Our target is tRNA(adenine(34)) deaminase from Pseudomonadota.

Its sequence is: MSDLDFIKTTIELARDNVVRGGQPFGALLVRDGVVLADGVNESDIDHDCTAHAEIQAIRNAGKLHKTSSFAGSTMYASGKPCAMCMAAMIQAGVSKLVYCADDDVGEVFGWSTEYLYQRLQRDFGSQGIETTHLPLDEKTQIFEQYQAKFGKGSNEQMKG

The starting minibinder is: QDFGERKATPEEQIRFVIGLRRAFRKNGLTAKLLTFKPDDVEGYTGAEMKELFIKIFNEAAKEQ

Predicted complex (target, then binder):
Amino acid sequence: MSDLDFIKTTIELARDNVVRGGQPFGALLVRDGVVLADGVNESDIDHDCTAHAEIQAIRNAGKLHKTSSFAGSTMYASGKPCAMCMAAMIQAGVSKLVYCADDDVGEVFGWSTEYLYQRLQRDFGSQGIETTHLPLDEKTQIFEQYQAKFGKGSNEQMKG
Amino acid sequence: QDFGERKATPEEQIRFVIGLRRAFRKNGLTAKLLTFKPDDVEGYTGAEMKELFIKIFNEAAKEQ
């Protein structure tokens, strides 16, 4: 199977999704020639603004394979991933991205990724979300509880 | 040509594996029982893939 075969399939997934009332986006998560899962955009169907095709593929793969890490995987996406989906791919350890429709195509039809990529370049407190820091005395105790149960000095050495 | 009688395209082979993954997830079956690749059905007709789907799914369901 080639990158072209996988990307063509994401277009077919997106087309099928429009037929059933979803948004025109499809994705495949692949590793070592194995399709780990697919995803389609169900945000309007499920009333879930995070239900983008790429995130759905990662969620579906995680449930099926009982893991949250996909090192060495390739994401195939019918359209350019937005910044939310890019962050999810980074978090999941996705190693390669292949995508078809760029923003120049999507913007003609009212779809763009540019807004969120630009907004996230701002400082943490300048994201357009009214933000208040309230450092309670109890803030440290939750981290101490975790460390006592699972180990010292481990930022993410939960065995994996 | 009838899908059941003709050789599957690469995209149809990929969609076969997608179908297996969706069925496994819907039924709570584990992915450890399914390492199937699209290339594993190269040369299959639609009818042969359908028969294989049923076989793989039933075997996985019995092991749970």

Every structure and outcome here is a computer prediction, with nothing measured in a lab.

We begin with E11T, in the binder's first helix, where the glutamate lies against the target's K8 and E12 and close to the negative charge of its D5. This mutant ranks far better than the start and becomes the reference, the design we build on and compare with until another outranks it. Threonine keeps both contacts and adds a hydrogen bond to target E12. The likely lesson is that a small, neutral hydroxyl suits this acidic patch, where a carboxylate is repelled.

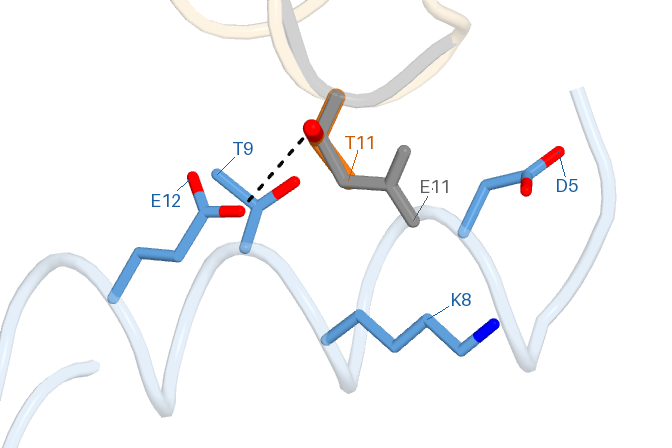
E11T is shown with the old side chain in gray, the new one in orange, and target residues D5, K8, T9 and E12 in blue. Here and below, any dashes link polar atoms that lie close in one sampled model; the text counts only contacts that most of the models share.

P38Y changes a proline in the binder's loop that touches the target's M1 and V35. The predicted loss is large. The mutant cannot be placed on the target with confidence, so we have no new contacts to read. Perhaps the ring is too bulky, or the loop needs proline's stiffness.

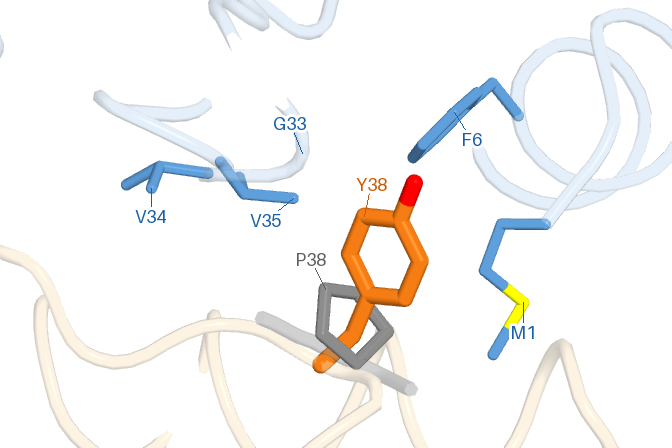
P38Y is shown with target residues M1, F6, G33, V34 and V35.

Back in the first helix, R21M replaces an arginine that hydrogen-bonds to the backbone of target V35 and leans on L36 and L64 there. It ranks higher, and we carry it forward. Methionine keeps only the L64 contact. Elsewhere, binder R25 gains a hydrogen bond to target N60 and binder A31 a backbone bond to target L64, while binder L34 leaves target H65. An uncharged side chain may simply sit more comfortably beside these leucines.

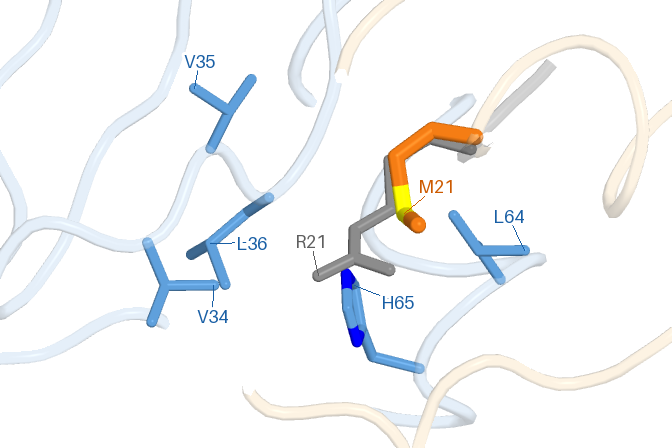
R21M appears among target residues V35, L36, L64 and H65.

K32D reverses the charge of a loop lysine that rests against the target's K66. The mutation is predicted to be tolerated, and the reference stands. Aspartate finds no lasting partner, but binder T30 takes up the contact with K66, which may compensate.

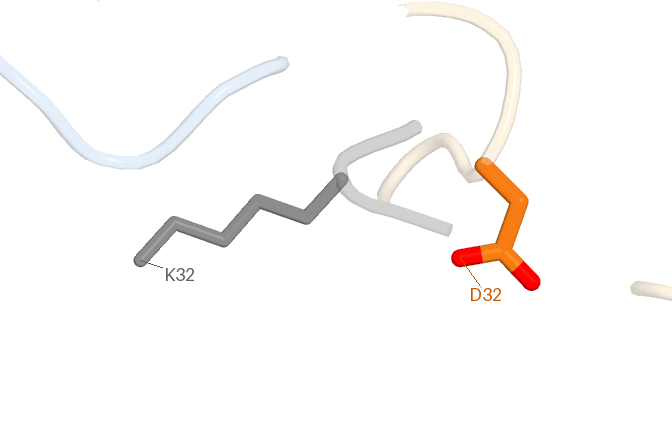
K32D is shown with the old binder laid onto the new pose and no target residue near enough to draw.

What about R25Q, where the helix arginine touches and hydrogen-bonds to target N60? It ranks about level, so we keep the arginine. Glutamine makes a hydrogen bond to N60 too and also reaches target L64, suggesting that this position can do without a positive charge.

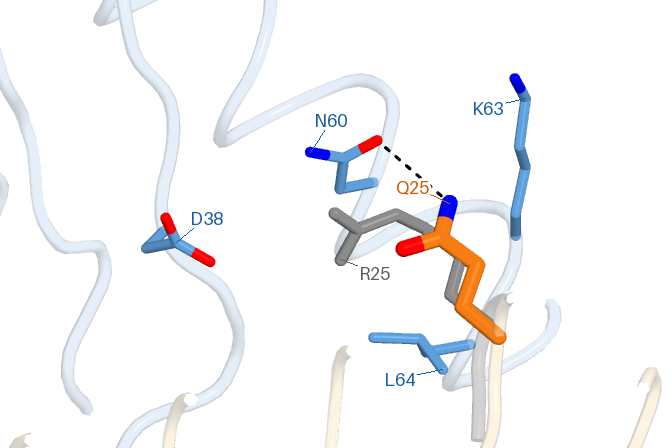
R25Q is shown beside target residues D38, N60, K63 and L64.

Now two helix mutations come together, I18V and M21A. The isoleucine touches the target's L13, L28 and D38, and the methionine its L64. The pair is predicted to improve binding, and both join the reference. Valine holds on to D38 alone, and alanine only grazes target L36 and L64. Binder A31 loses its backbone bond to L64, and binder P38 its contact with target V35. These thinner contacts don't explain the gain, and we cannot credit either mutation separately.

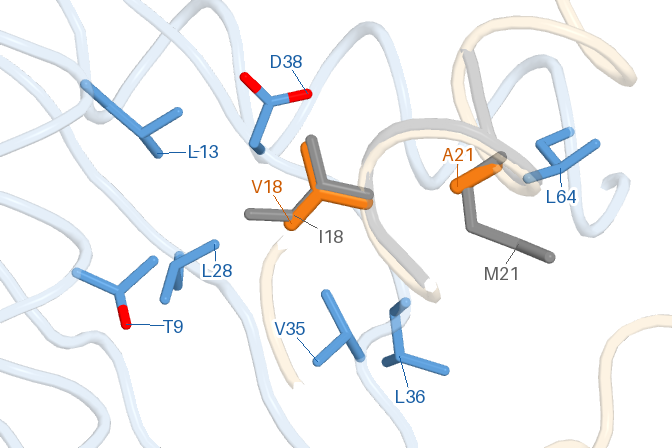
I18V and M21A are shown with target residues including L13, L28, L36, D38 and L64.

Q13R alters a helix glutamine lying against the target's first residue, M1. The ranking hardly moves, and glutamine stays. Arginine touches the same methionine, so either long side chain seems able to supply this contact.

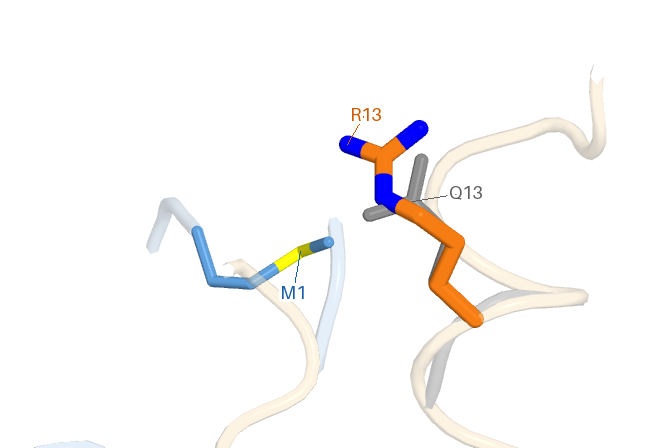
Q13R appears next to target residue M1.

In the binder's second helix, L52H replaces a leucine that has no persistent contact with the target. This mutant ties with the reference, more or less, and is not kept. Histidine also stays clear of the target, though distant contacts shuffle. Binder L33 and F36 gain contacts while T11 and A31 lose some, and these changes may cancel out.

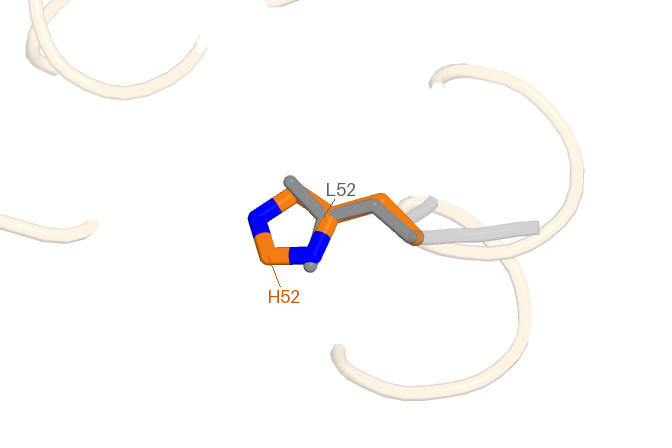
L52H is shown with no target residue close enough to draw.

F36V shrinks a loop phenylalanine that only brushes target V34. We see neither a predicted gain nor a loss, and the reference is unchanged. Valine makes no lasting contact, while binder P38 regains target V35. The aromatic ring apparently adds little to the interface.

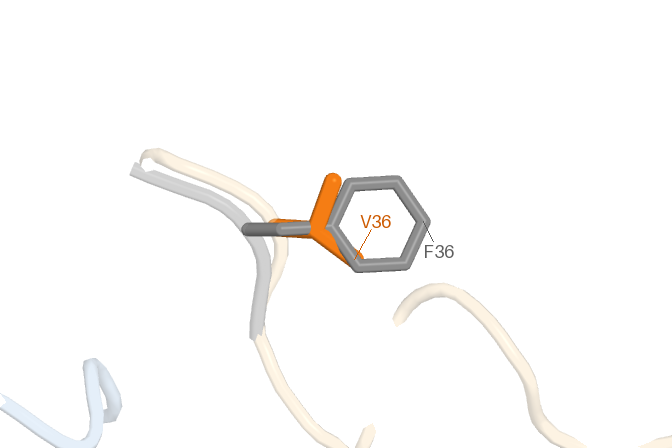
F36V is shown without target residues, none being near enough.

The next mutant pairs P10R with I14Y in the first helix. Both old residues touch the target's M1 and D5, and the isoleucine also reaches its F6 and T9. It ranks far lower. Arginine forms a salt bridge with D5, but neither position now touches M1, the tyrosine misses T9, and binder T11 loses its hold on target K8 and E12. Tyrosine may be too large for the spot that isoleucine fills, although either mutation could be responsible.

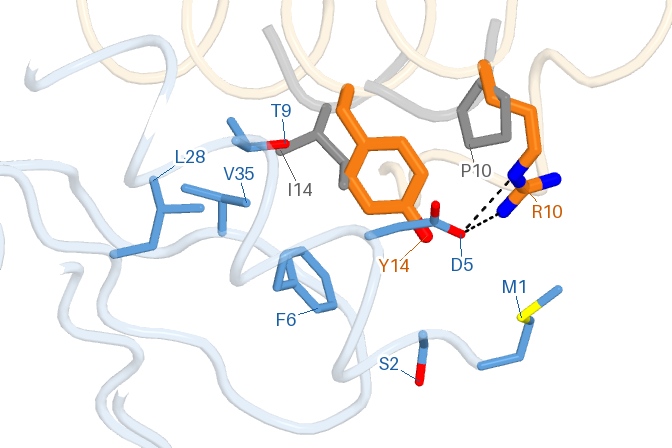
P10R and I14Y are shown with target residues including M1, D5, F6 and T9.

Further along that helix we have R22I with F24Y. The arginine forms a salt bridge with target D38, and the phenylalanine just skims target L64. Together they are predicted to be severely damaging. Isoleucine has no stable partner, while tyrosine hydrogen-bonds to the side chain and backbone of D38 and meets the target's A37, N60 and L64. The binder also shifts on the target. The lost salt bridge is a plausible cause, but so is a tyrosine that draws the binder out of position.

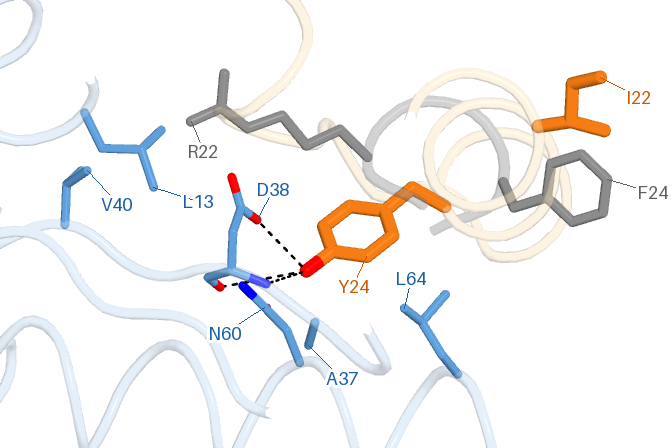
R22I and F24Y appear with target residues including A37, D38, N60 and L64.

E63A removes a charge near the end of the second helix, where the glutamate does not engage the target. The rank is essentially unchanged, and we leave the mutation behind. Alanine doesn't engage the target either, which is presumably why.

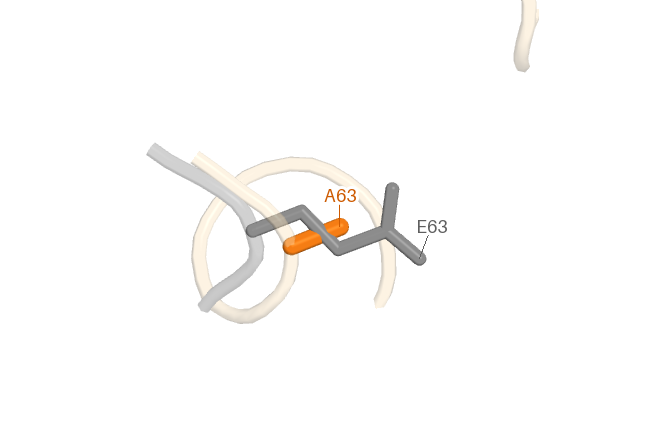
E63A is shown with no target residue in drawing range.

In the loop, D39L replaces an aspartate that hydrogen-bonds to the backbone of target M1. This one ranks worse. Leucine still touches M1, but its side chain cannot make the bond, and binder T11 sits less snugly against target E12. A polar partner for that backbone seems to be worth more than a greasy contact.

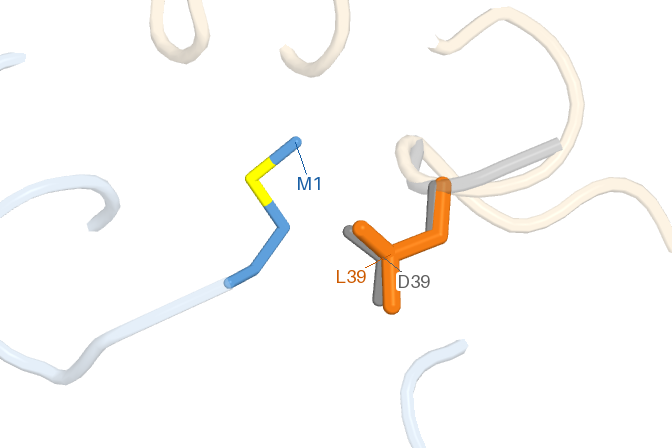
D39L is shown beside target residue M1.

F36L returns to the loop phenylalanine and its faint contact with target V34. It is predicted to be tolerated, with no gain to carry forward. Leucine brushes V34 just as lightly. Taken with the valine mutant, this suggests that the exact hydrophobic side chain matters little here.

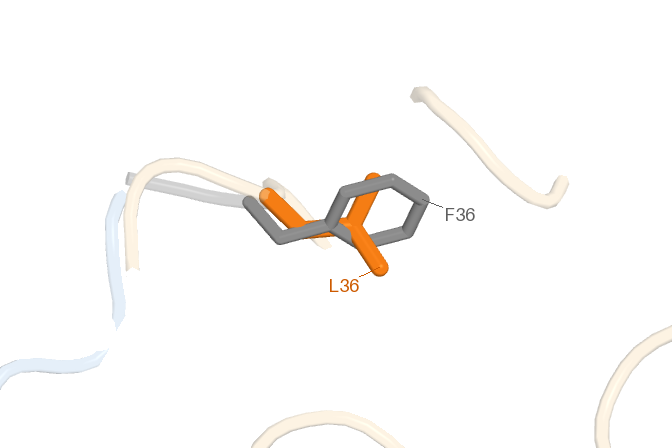
F36L is shown, with the target's residues too distant to draw.

Now consider R15T with K37Q. The helix arginine forms salt bridges with the target's E12 and D16, and the loop lysine hydrogen-bonds to the backbone of target D32 while touching G33 and V34 beside it. The pair is predicted to impair binding. Glutamine reproduces the lysine's contacts, whereas threonine only grazes target T9, and binder T11 loses its hydrogen bond and contact with E12. That points toward the missing salt bridges, though no mutant tests R15T alone.

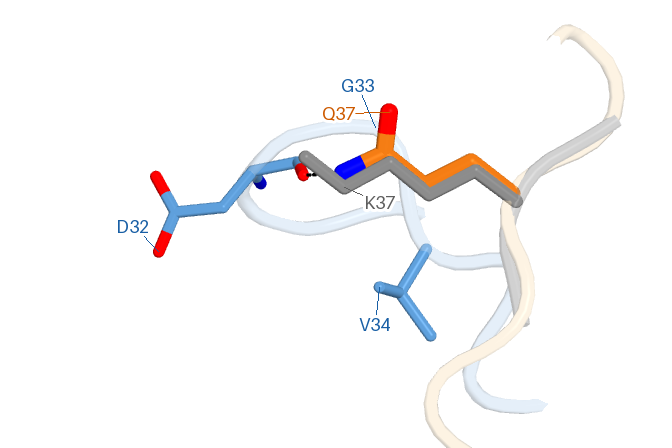
K37Q is shown with target residues D32, G33 and V34.

P38V revisits the loop proline, which in the current reference touches only target M1. The mutant ranks lower. Valine keeps M1 and adds a backbone hydrogen bond to target G33, but its neighbor, binder K37, lets go of target D32 and V34. Since tyrosine also did worse here, proline may be holding the loop in a shape that fits the target.

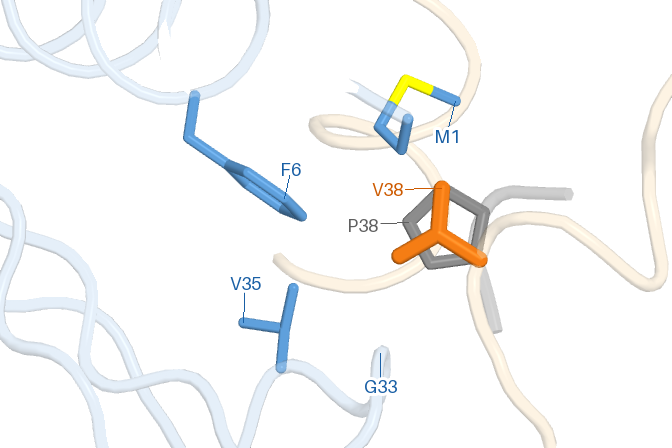
P38V appears among target residues M1, F6, G33 and V35.

A31W puts a tryptophan where a loop alanine rests on the target's L64 and H65. The result is a predicted loss. Tryptophan keeps both contacts and even adds a backbone hydrogen bond to L64, so the local contacts don't explain it. Binder T11 does loosen against target E12, but it also did so in the tolerated L52H mutant.

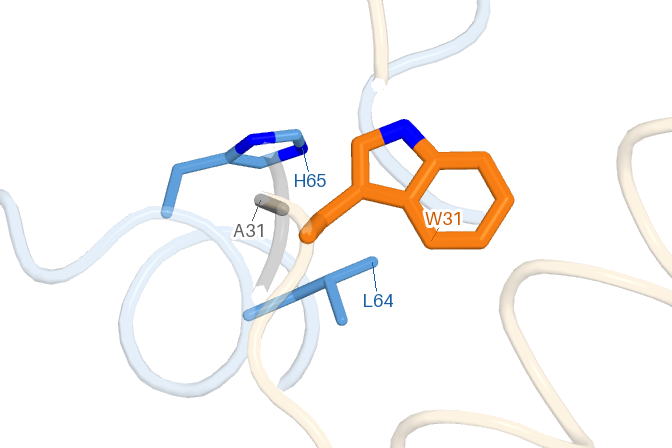
A31W is shown with target residues L64 and H65.

T11R replaces the helix threonine that touches the target's K8 and E12 and hydrogen-bonds to the latter. It ranks far worse, and threonine stays. Arginine keeps K8 and forms a salt bridge with E12, which sounds attractive. Yet glutamate and arginine both fall far below threonine, so a long, charged side chain of either sign may fit poorly among the target's D5, K8 and E12.

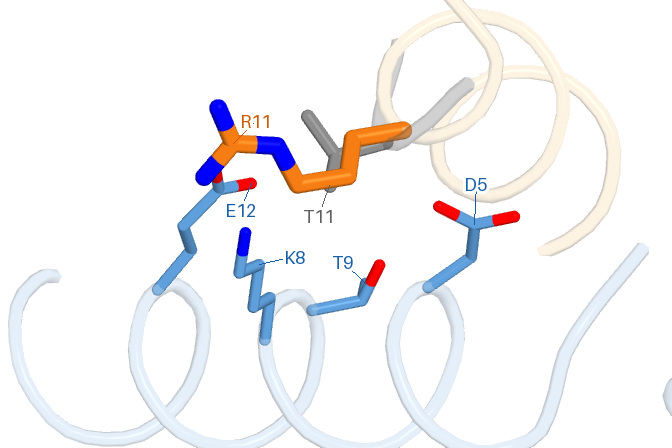
T11R is shown with target residues D5, K8, T9 and E12.

The best design overall is therefore the reference carrying E11T, I18V and M21A. It ranks far better than the start, and its interface is predicted with confidence.

Its sequence is: QDFGERKATPTEQIRFVVGLARAFRKNGLTAKLLTFKPDDVEGYTGAEMKELFIKIFNEAAKEQ

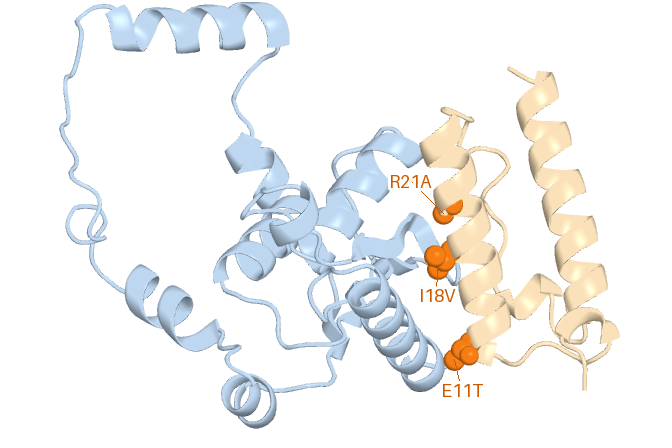
The whole final complex is shown with the target in pale blue, the binder in pale orange, and the side chains changed by E11T, I18V and M21A as orange spheres.

So what does this target want from a binder? The predictions favor a first helix with a small, neutral hydrogen bonder at position 11, facing target E12. Around it, they favor keeping P10 and the aliphatic I14 against the target's N-terminal residues, and arginines at 15 and 22 to pair with target E12, D16 and D38, although the evidence for those four comes from double mutants. At binder position 21 they prefer an uncharged side chain to arginine, with alanine ranking best in combination with valine at 18.

In the binder's loop, they favor a small alanine at 31 against target L64 and H65, proline at 38, and an aspartate at 39 to bond with the backbone of target M1, while K37 reaches the backbone of target D32. Binder positions 13, 25, 32, 36, 52 and 63 tolerate the changes tried.

The things to avoid, on these predictions, are a long, charged residue at 11, a bulky ring at 31 or 38, a hydrophobic replacement at 39, and combinations that enlarge 10 and 14 or give up the arginine at 15 or 22. Several lower-ranking mutants gain a salt bridge or hydrogen bond, so weigh each new contact against what the rest of the interface loses.